# A helical minibinder against CheW

The target was the chemotaxis protein CheW from a Leptospiraceae bacterium, and the binder was a 63-residue minibinder. All structures and changes in binding described here were computed, and none was measured.

Target sequence: MRKICTFKVNETSFGIDVLKVLGVLFQTDVVRVPHANKSIQGVILHRGQILTVVDLRKKFEMPDRAPDQKPLHTIVKTKRGLVSFLVDEVGEIQDIQQNTRMEISKQVMGIDSFFVSHSYKINGVLLSIIDAEKIIDMKSELSM

Starting design: MSKEEKNKKKFQKKLKKVQEQLRKFFREQFGPESPEARKRMKKVLEKLAKIFKKQFFAKLEEQ

The binder laid two helices across a largely hydrophobic patch. On helix 1, Val18 and Leu22 met target Ile50, Phe25 covered target Val33, Ile40, Val43 and Thr52, and Phe30 rested on the target's Val33–Ala36 loop. On helix 2, Val44, Leu48 and Phe52 lined a stretch that included target Val31 and Leu45. Binder Gln21 and Gln29 hydrogen-bonded to the target backbone, and Glu28 paired with target Arg80.

Each variant was built on the current lead, initially this design, and compared with it. Mutations always refer to the binder.

## Helix 1 and the hydrophobic patch

With F25Y/E28D/Q29R, predicted binding went down. Tyr25 kept most of the phenylalanine's packing but lost target Ile40, and the shorter Asp28 only grazed target Arg80. Arg29 traded a backbone hydrogen bond at target Asn37 for a bond to Thr52, bringing its positive charge near Arg80. A lost salt bridge and added repulsion may both have contributed.

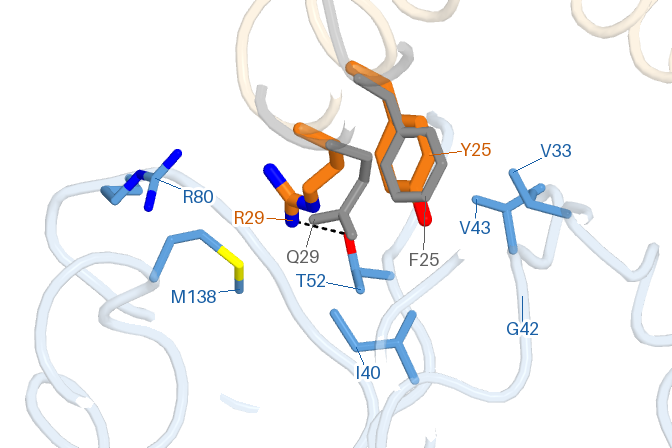
F25Y and Q29R near target Val33, Thr52 and Arg80, with old side chains in gray, new ones in orange and target residues in blue. These views use one predicted model apiece and draw its polar contacts as dashes; the discussion ignores those that don't recur across predictions.

The L22M/Q29N/F30L change hurt predicted binding badly. Met22 moved from target Ile50 to Val33 and Val43, while Asn29 lost the hydrogen bond to target Asn37. Leu30 touched the same loop residues as phenylalanine had, though perhaps with too little surface to cover them well.

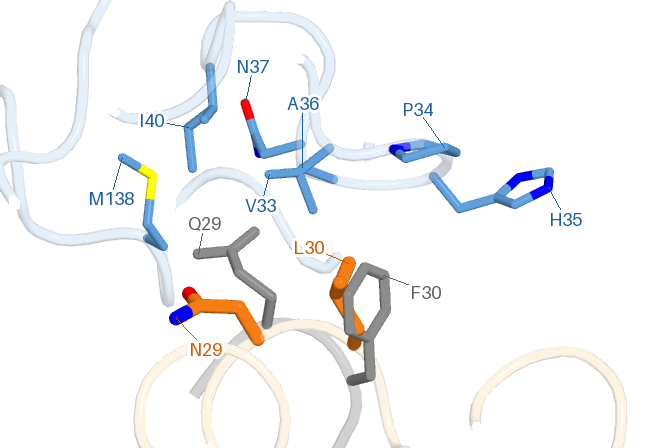
F30L and Q29N beside target Val33, His35, Ala36 and Asn37.

The computed outcome of Q21G/F25L/F30L/L48K was a large loss of binding. The variant could not be placed reliably, so only the old contacts offered clues. It removed Gln21's bond to the backbone of target Ile50, shrank both aromatics and put a charge where Leu48 had met hydrophobic side chains.

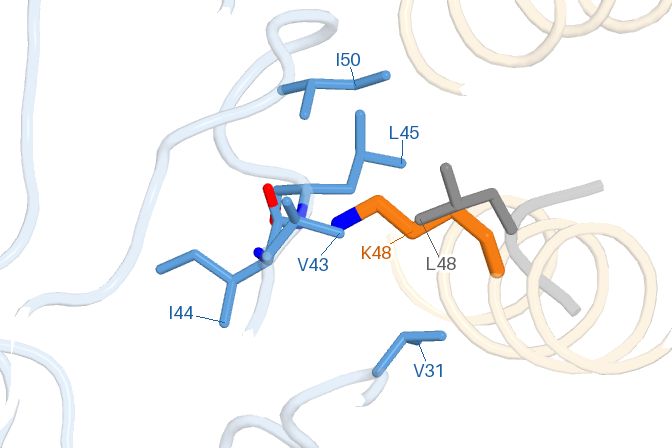
L48K with target Val31, Val43 and Ile50.

Predicted affinity fell sharply after F25M/L48W/F52S, again without a dependable bound structure. Tryptophan may have crowded the space Leu48 occupied against target Val31, Val43 and Ile50, while serine offered little to replace Phe52 on target Leu45.

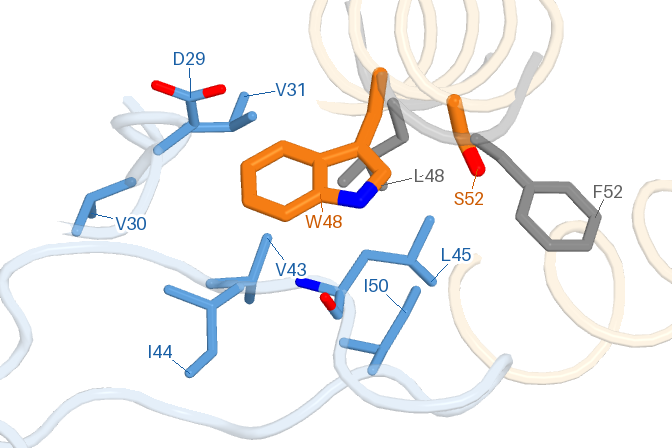
L48W and F52S, laid onto the earlier design's pose, near target Val31, Val43 and Leu45.

With F25W/R40G/I51L, modelled binding stayed put, and the lead was unchanged. Trp25 still covered target Val33, Ile40 and Val43 and hydrogen-bonded to Thr52, suggesting room for a larger ring. Leu51 kept isoleucine's contact with target Asp29. Gly40 gave up arginine's packing on target Pro34 and His35 at no evident net cost.

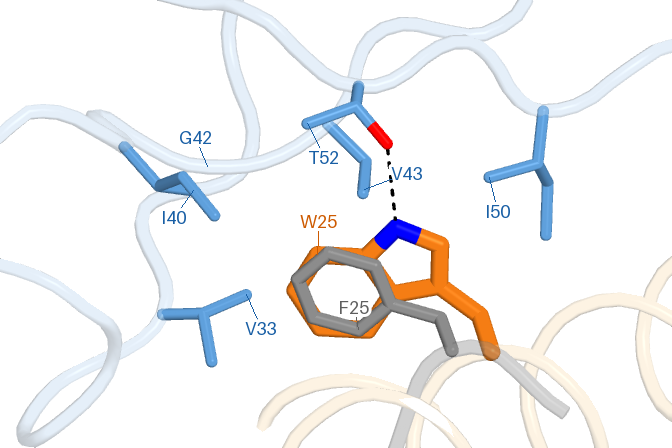
F25W among target Val33, Ile40, Val43 and Thr52.

The L22F/F25Q/R40V change was predicted to hurt binding greatly. Phe22 spread over target Val33, Val43 and Ile50, and Val40 held only Pro34. Gln25 left the site its ring had filled and bonded to the backbone of target Ile50, plausibly a poor exchange for hydrophobic burial.

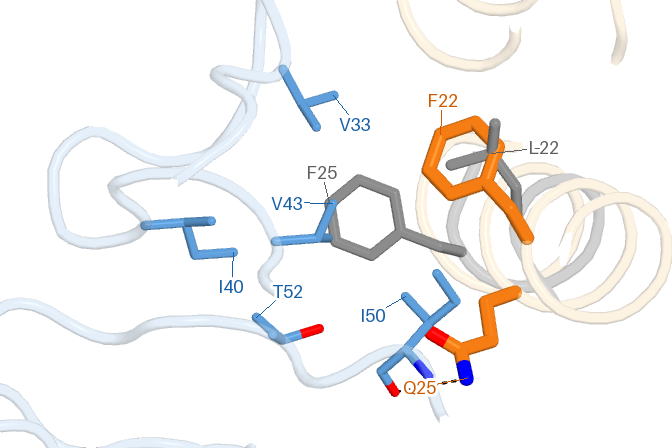
F25Q and L22F with target Val33, Val43 and Ile50.

F25T/F30L/I51V brought a large loss of predicted binding and no trustworthy placement. Every substitution removed bulk, and threonine in particular seemed too short and polar to span target Val33, Val43 and Thr52 as Phe25 had.

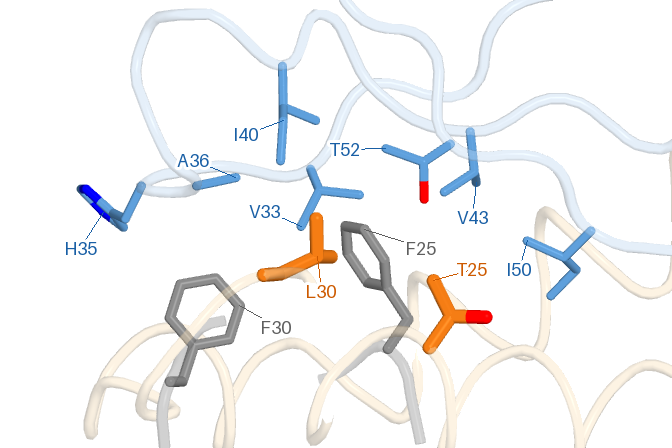
F30L and F25T, laid onto the earlier design's pose, near target Val33, His35 and Val43.

## Where both helices meet target Val33

Predicted affinity increased with K17S/L22F/V44L, which became the current lead. Phe22 shifted from target Ile50 onto Val33 and Val43, and Leu44 brought a larger side chain to target Val31 and Val33. Position 17 made no steady contact before or after. Binder Lys54 also gained a salt bridge to target Asp29, while Phe26 left Val33. Fuller hydrophobic packing was a likely explanation, though no mutation was isolated. Unlike the earlier L22F variant, this one retained Phe25.

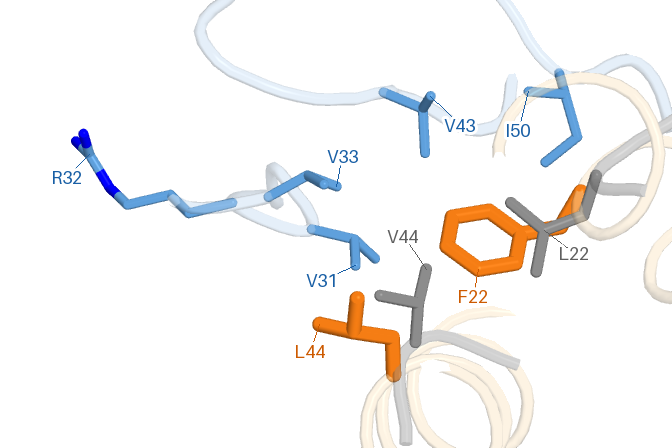
V44L and L22F against target Val31, Val33 and Val43.

## The target loops and the interface rim

With E28N/F30Y/K54I/Q55E, computed binding dropped steeply. Tyr30 hydrogen-bonded to the backbone of target Pro34 but stopped packing on His35 and Ala36. Ile54 removed the salt bridge to target Asp29, and Glu55 lost glutamine's bond to the backbone of target Leu45. Glu28 already lacked a steady contact in this lead, so the other changes probably mattered more.

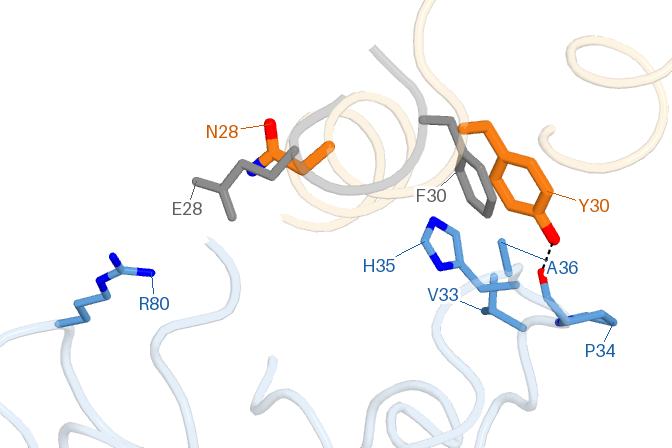
F30Y and E28N with target Pro34, His35, Ala36 and Arg80.

The F25L/E28D/Q55H change severely hurt predicted binding, leaving the binder's position uncertain. Leucine preserved hydrophobicity at position 25 but lacked the ring's broad face, and histidine may not have reproduced Gln55's bond to target Leu45.

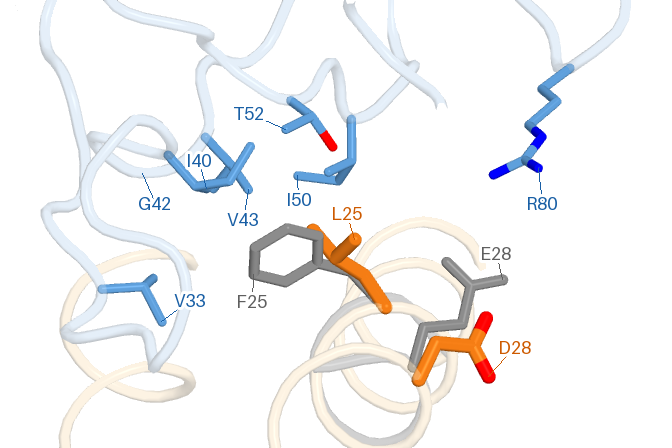
F25L and E28D near target Val33, Val43, Thr52 and Arg80.

The modelled outcome of V18N/Q29V/R40V/F52M was a large loss of binding, with no reliable complex. Asn18 put a polar group where valine had packed on target Leu45, Gly48 and Ile50. Neither new valine side chain could supply the former hydrogen bonds to target Asn37 and Pro34, and Met52 replaced a ring on Leu45.

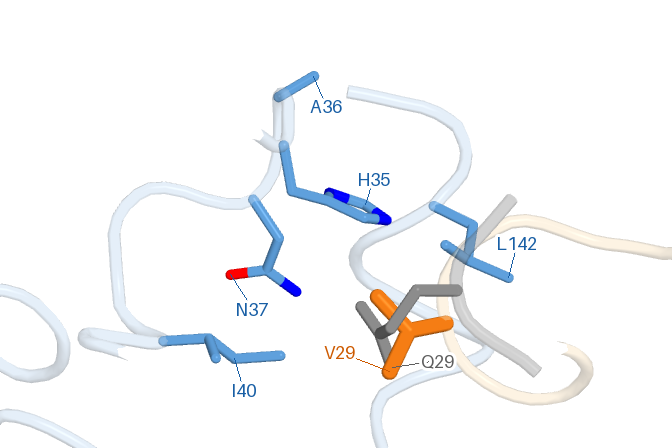
Q29V beside target Ala36, Asn37 and Ile40.

Predicted affinity rose with F11Y/K14G/R40L/K43R, and this variant became the current lead. Leu40 packed on target Pro34, where arginine had bonded to the backbone, and proline's nonpolar ring could suit such a partner. The other mutated positions had no steady target contact, and binder Gln29 lost its bond to target Asn37. The contacts therefore explained the gain only in part.

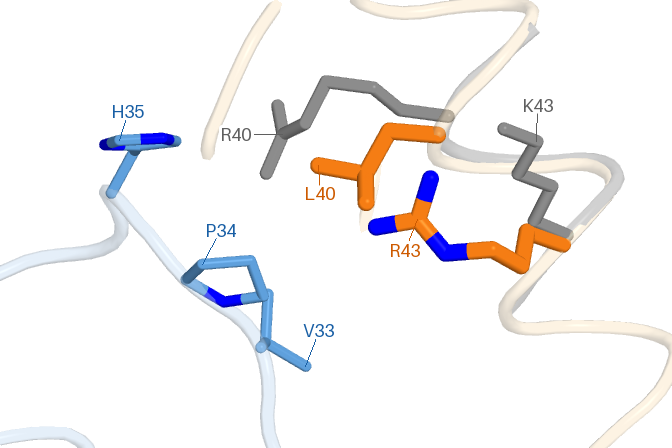
R40L and K43R near target Val33, Pro34 and His35.

With Q21A/L40F/I51E/K54R, predicted binding went far down. Ala21 still touched target Ile50 but lost the backbone hydrogen bonds to it and Gly48, while Phe40 stayed on target Pro34. Glu51 placed a negative charge beside target Asp29, and Arg54 did not keep lysine's salt bridge. Attraction at that aspartate had apparently turned into repulsion.

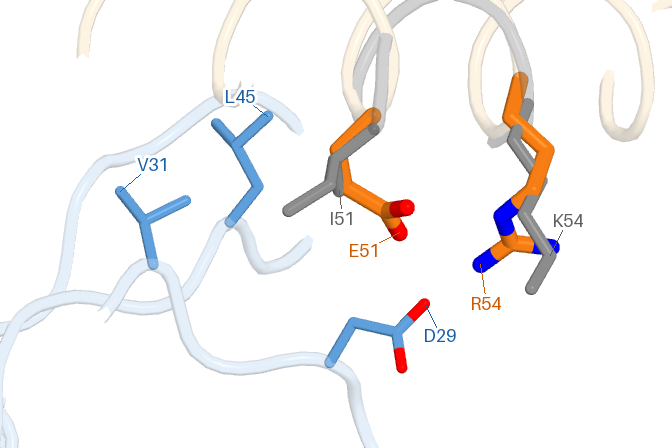
I51E and K54R with target Asp29, Val31 and Leu45.

## The patch from target Val31 to Ile50

The F25M/L40Y/L44F change hurt modelled binding, and the binder shifted on the target. Met25 left target Val33, Val43 and Thr52 for Ile50. Tyr40 lost target Pro34, which Phe44 now reached along with Val31 and Val33. Either the missing ring at 25 or the added bulk on helix 2 could have driven the movement.

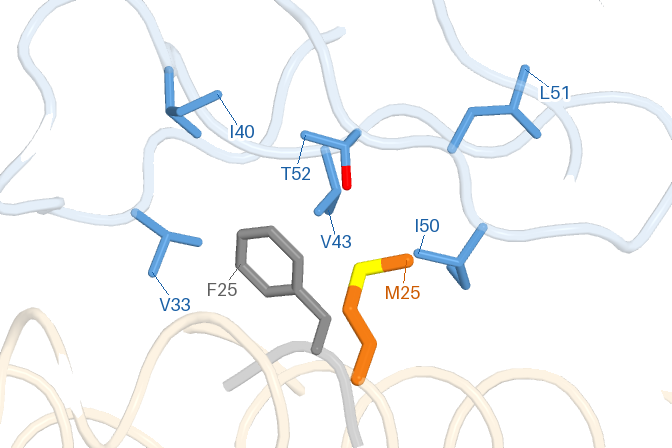
F25M among target Val33, Val43, Ile50 and Thr52.

Q29A/L48Y/F52Y produced a large predicted loss of binding and no credible docking arrangement. Gln29 had only brushed the target in this lead, making the tyrosines likelier causes. Tyr48 added bulk and a hydroxyl where leucine had met target Val31 and Ile50, and Tyr52 added a hydroxyl near target Leu45.

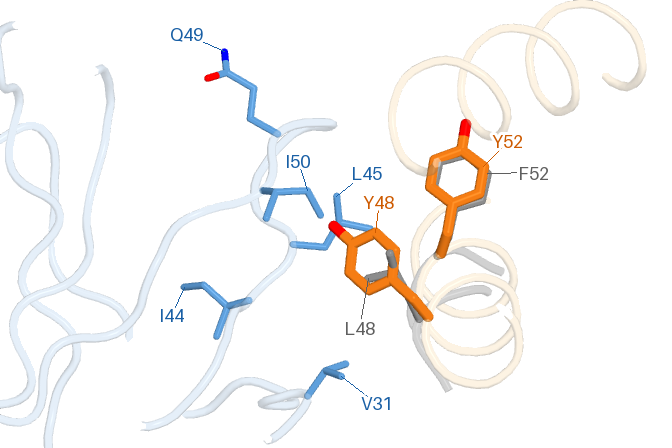
L48Y and F52Y near target Val31, Leu45 and Ile50.

Computed affinity decreased greatly after Q29D/L40I/L48K, and the bound position was unresolved. Asp29 added charge near target Asn37, and Ile40 altered the shape facing Pro34. As with the earlier L48K, burying lysine against target Val31 and Ile50 was probably costly.

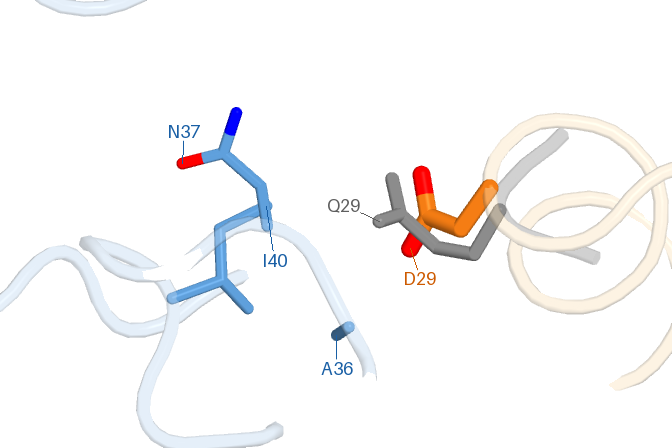
Q29D, laid onto the earlier design's pose, beside target Ala36, Asn37 and Ile40.

With K10A/F52H/L60V, predicted binding held about level, and the variant was not carried forward. His52 packed on target Leu45 as phenylalanine had, suggesting that a smaller, more polar ring could serve. Positions 10 and 60 made no steady target contact in either form.

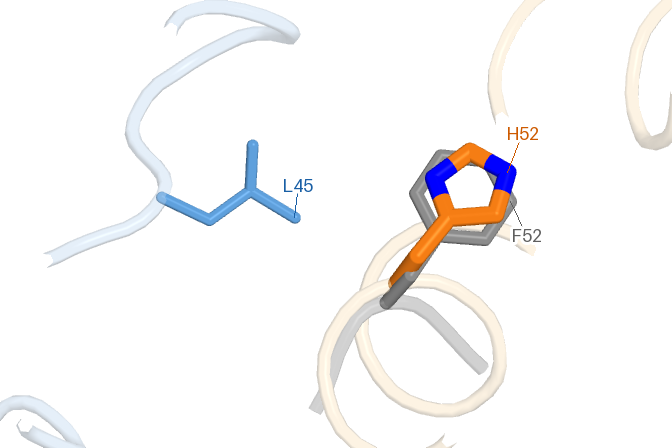
F52H against target Leu45.

The Q21R/F22D/F25L change hurt predicted binding heavily and gave no dependable complex. Asp22 replaced the ring on target Val33 and Val43 with a charge, while Leu25 removed the neighbouring ring. Arg21 may also have disrupted glutamine's backbone bonds to target Gly48 and Ile50.

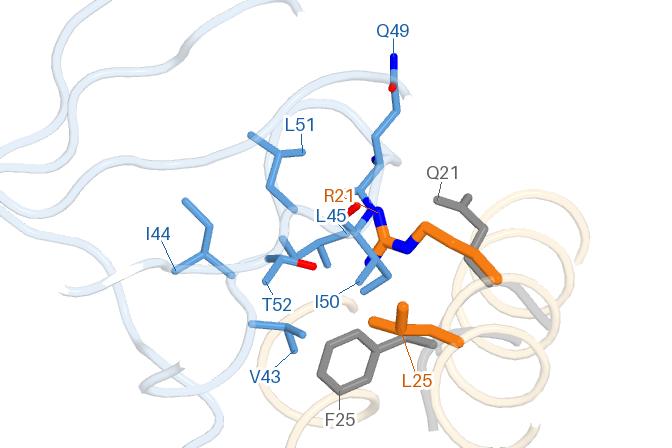
F25L and Q21R, laid onto the earlier design's pose, near target Val43, Ile50 and Thr52.

## What the target wanted

The best design combined K17S/L22F/V44L with F11Y/K14G/R40L/K43R. It was predicted to bind better than the start, with a confidently modelled interface.

Final design: MSKEEKNKKKYQKGLKSVQEQFRKFFREQFGPESPEARKLMKRLLEKLAKIFKKQFFAKLEEQ

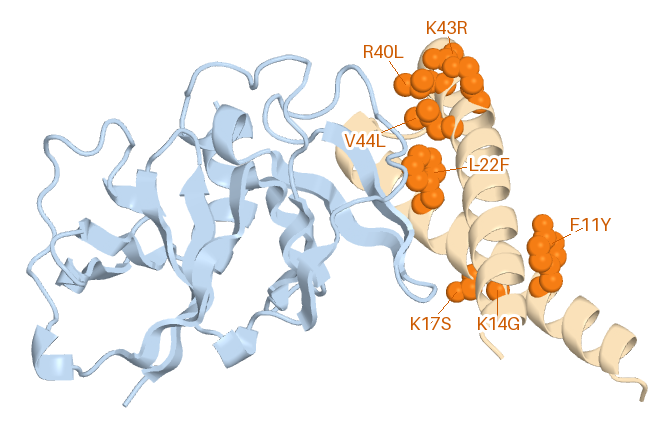
The final complex, with the target in pale blue, the binder in pale orange and side chains that differ from the start as orange spheres.

The predictions favored broad hydrophobic coverage of target Val33 and Val43 by binder Phe22 and Phe25, with Phe30 along the adjoining loop. Tryptophan at 25 was tolerated in one combination. They also favored Val18 near target Leu45 and Ile50, Leu40 on Pro34, Leu44 and Leu48 on Val31, and phenylalanine or histidine at 52 on Leu45. Around this core, the preferred polar contacts were Gln21 and Gln55 to the target backbone and Lys54 to target Asp29.

The predictions argued against non-aromatic residues at 25, replacing Phe30, charged or bulky residues at 48, and acidic residues at 22 or 51. Because mutations always came in groups, these preferences were inferred from combinations and remain unproven for any single position.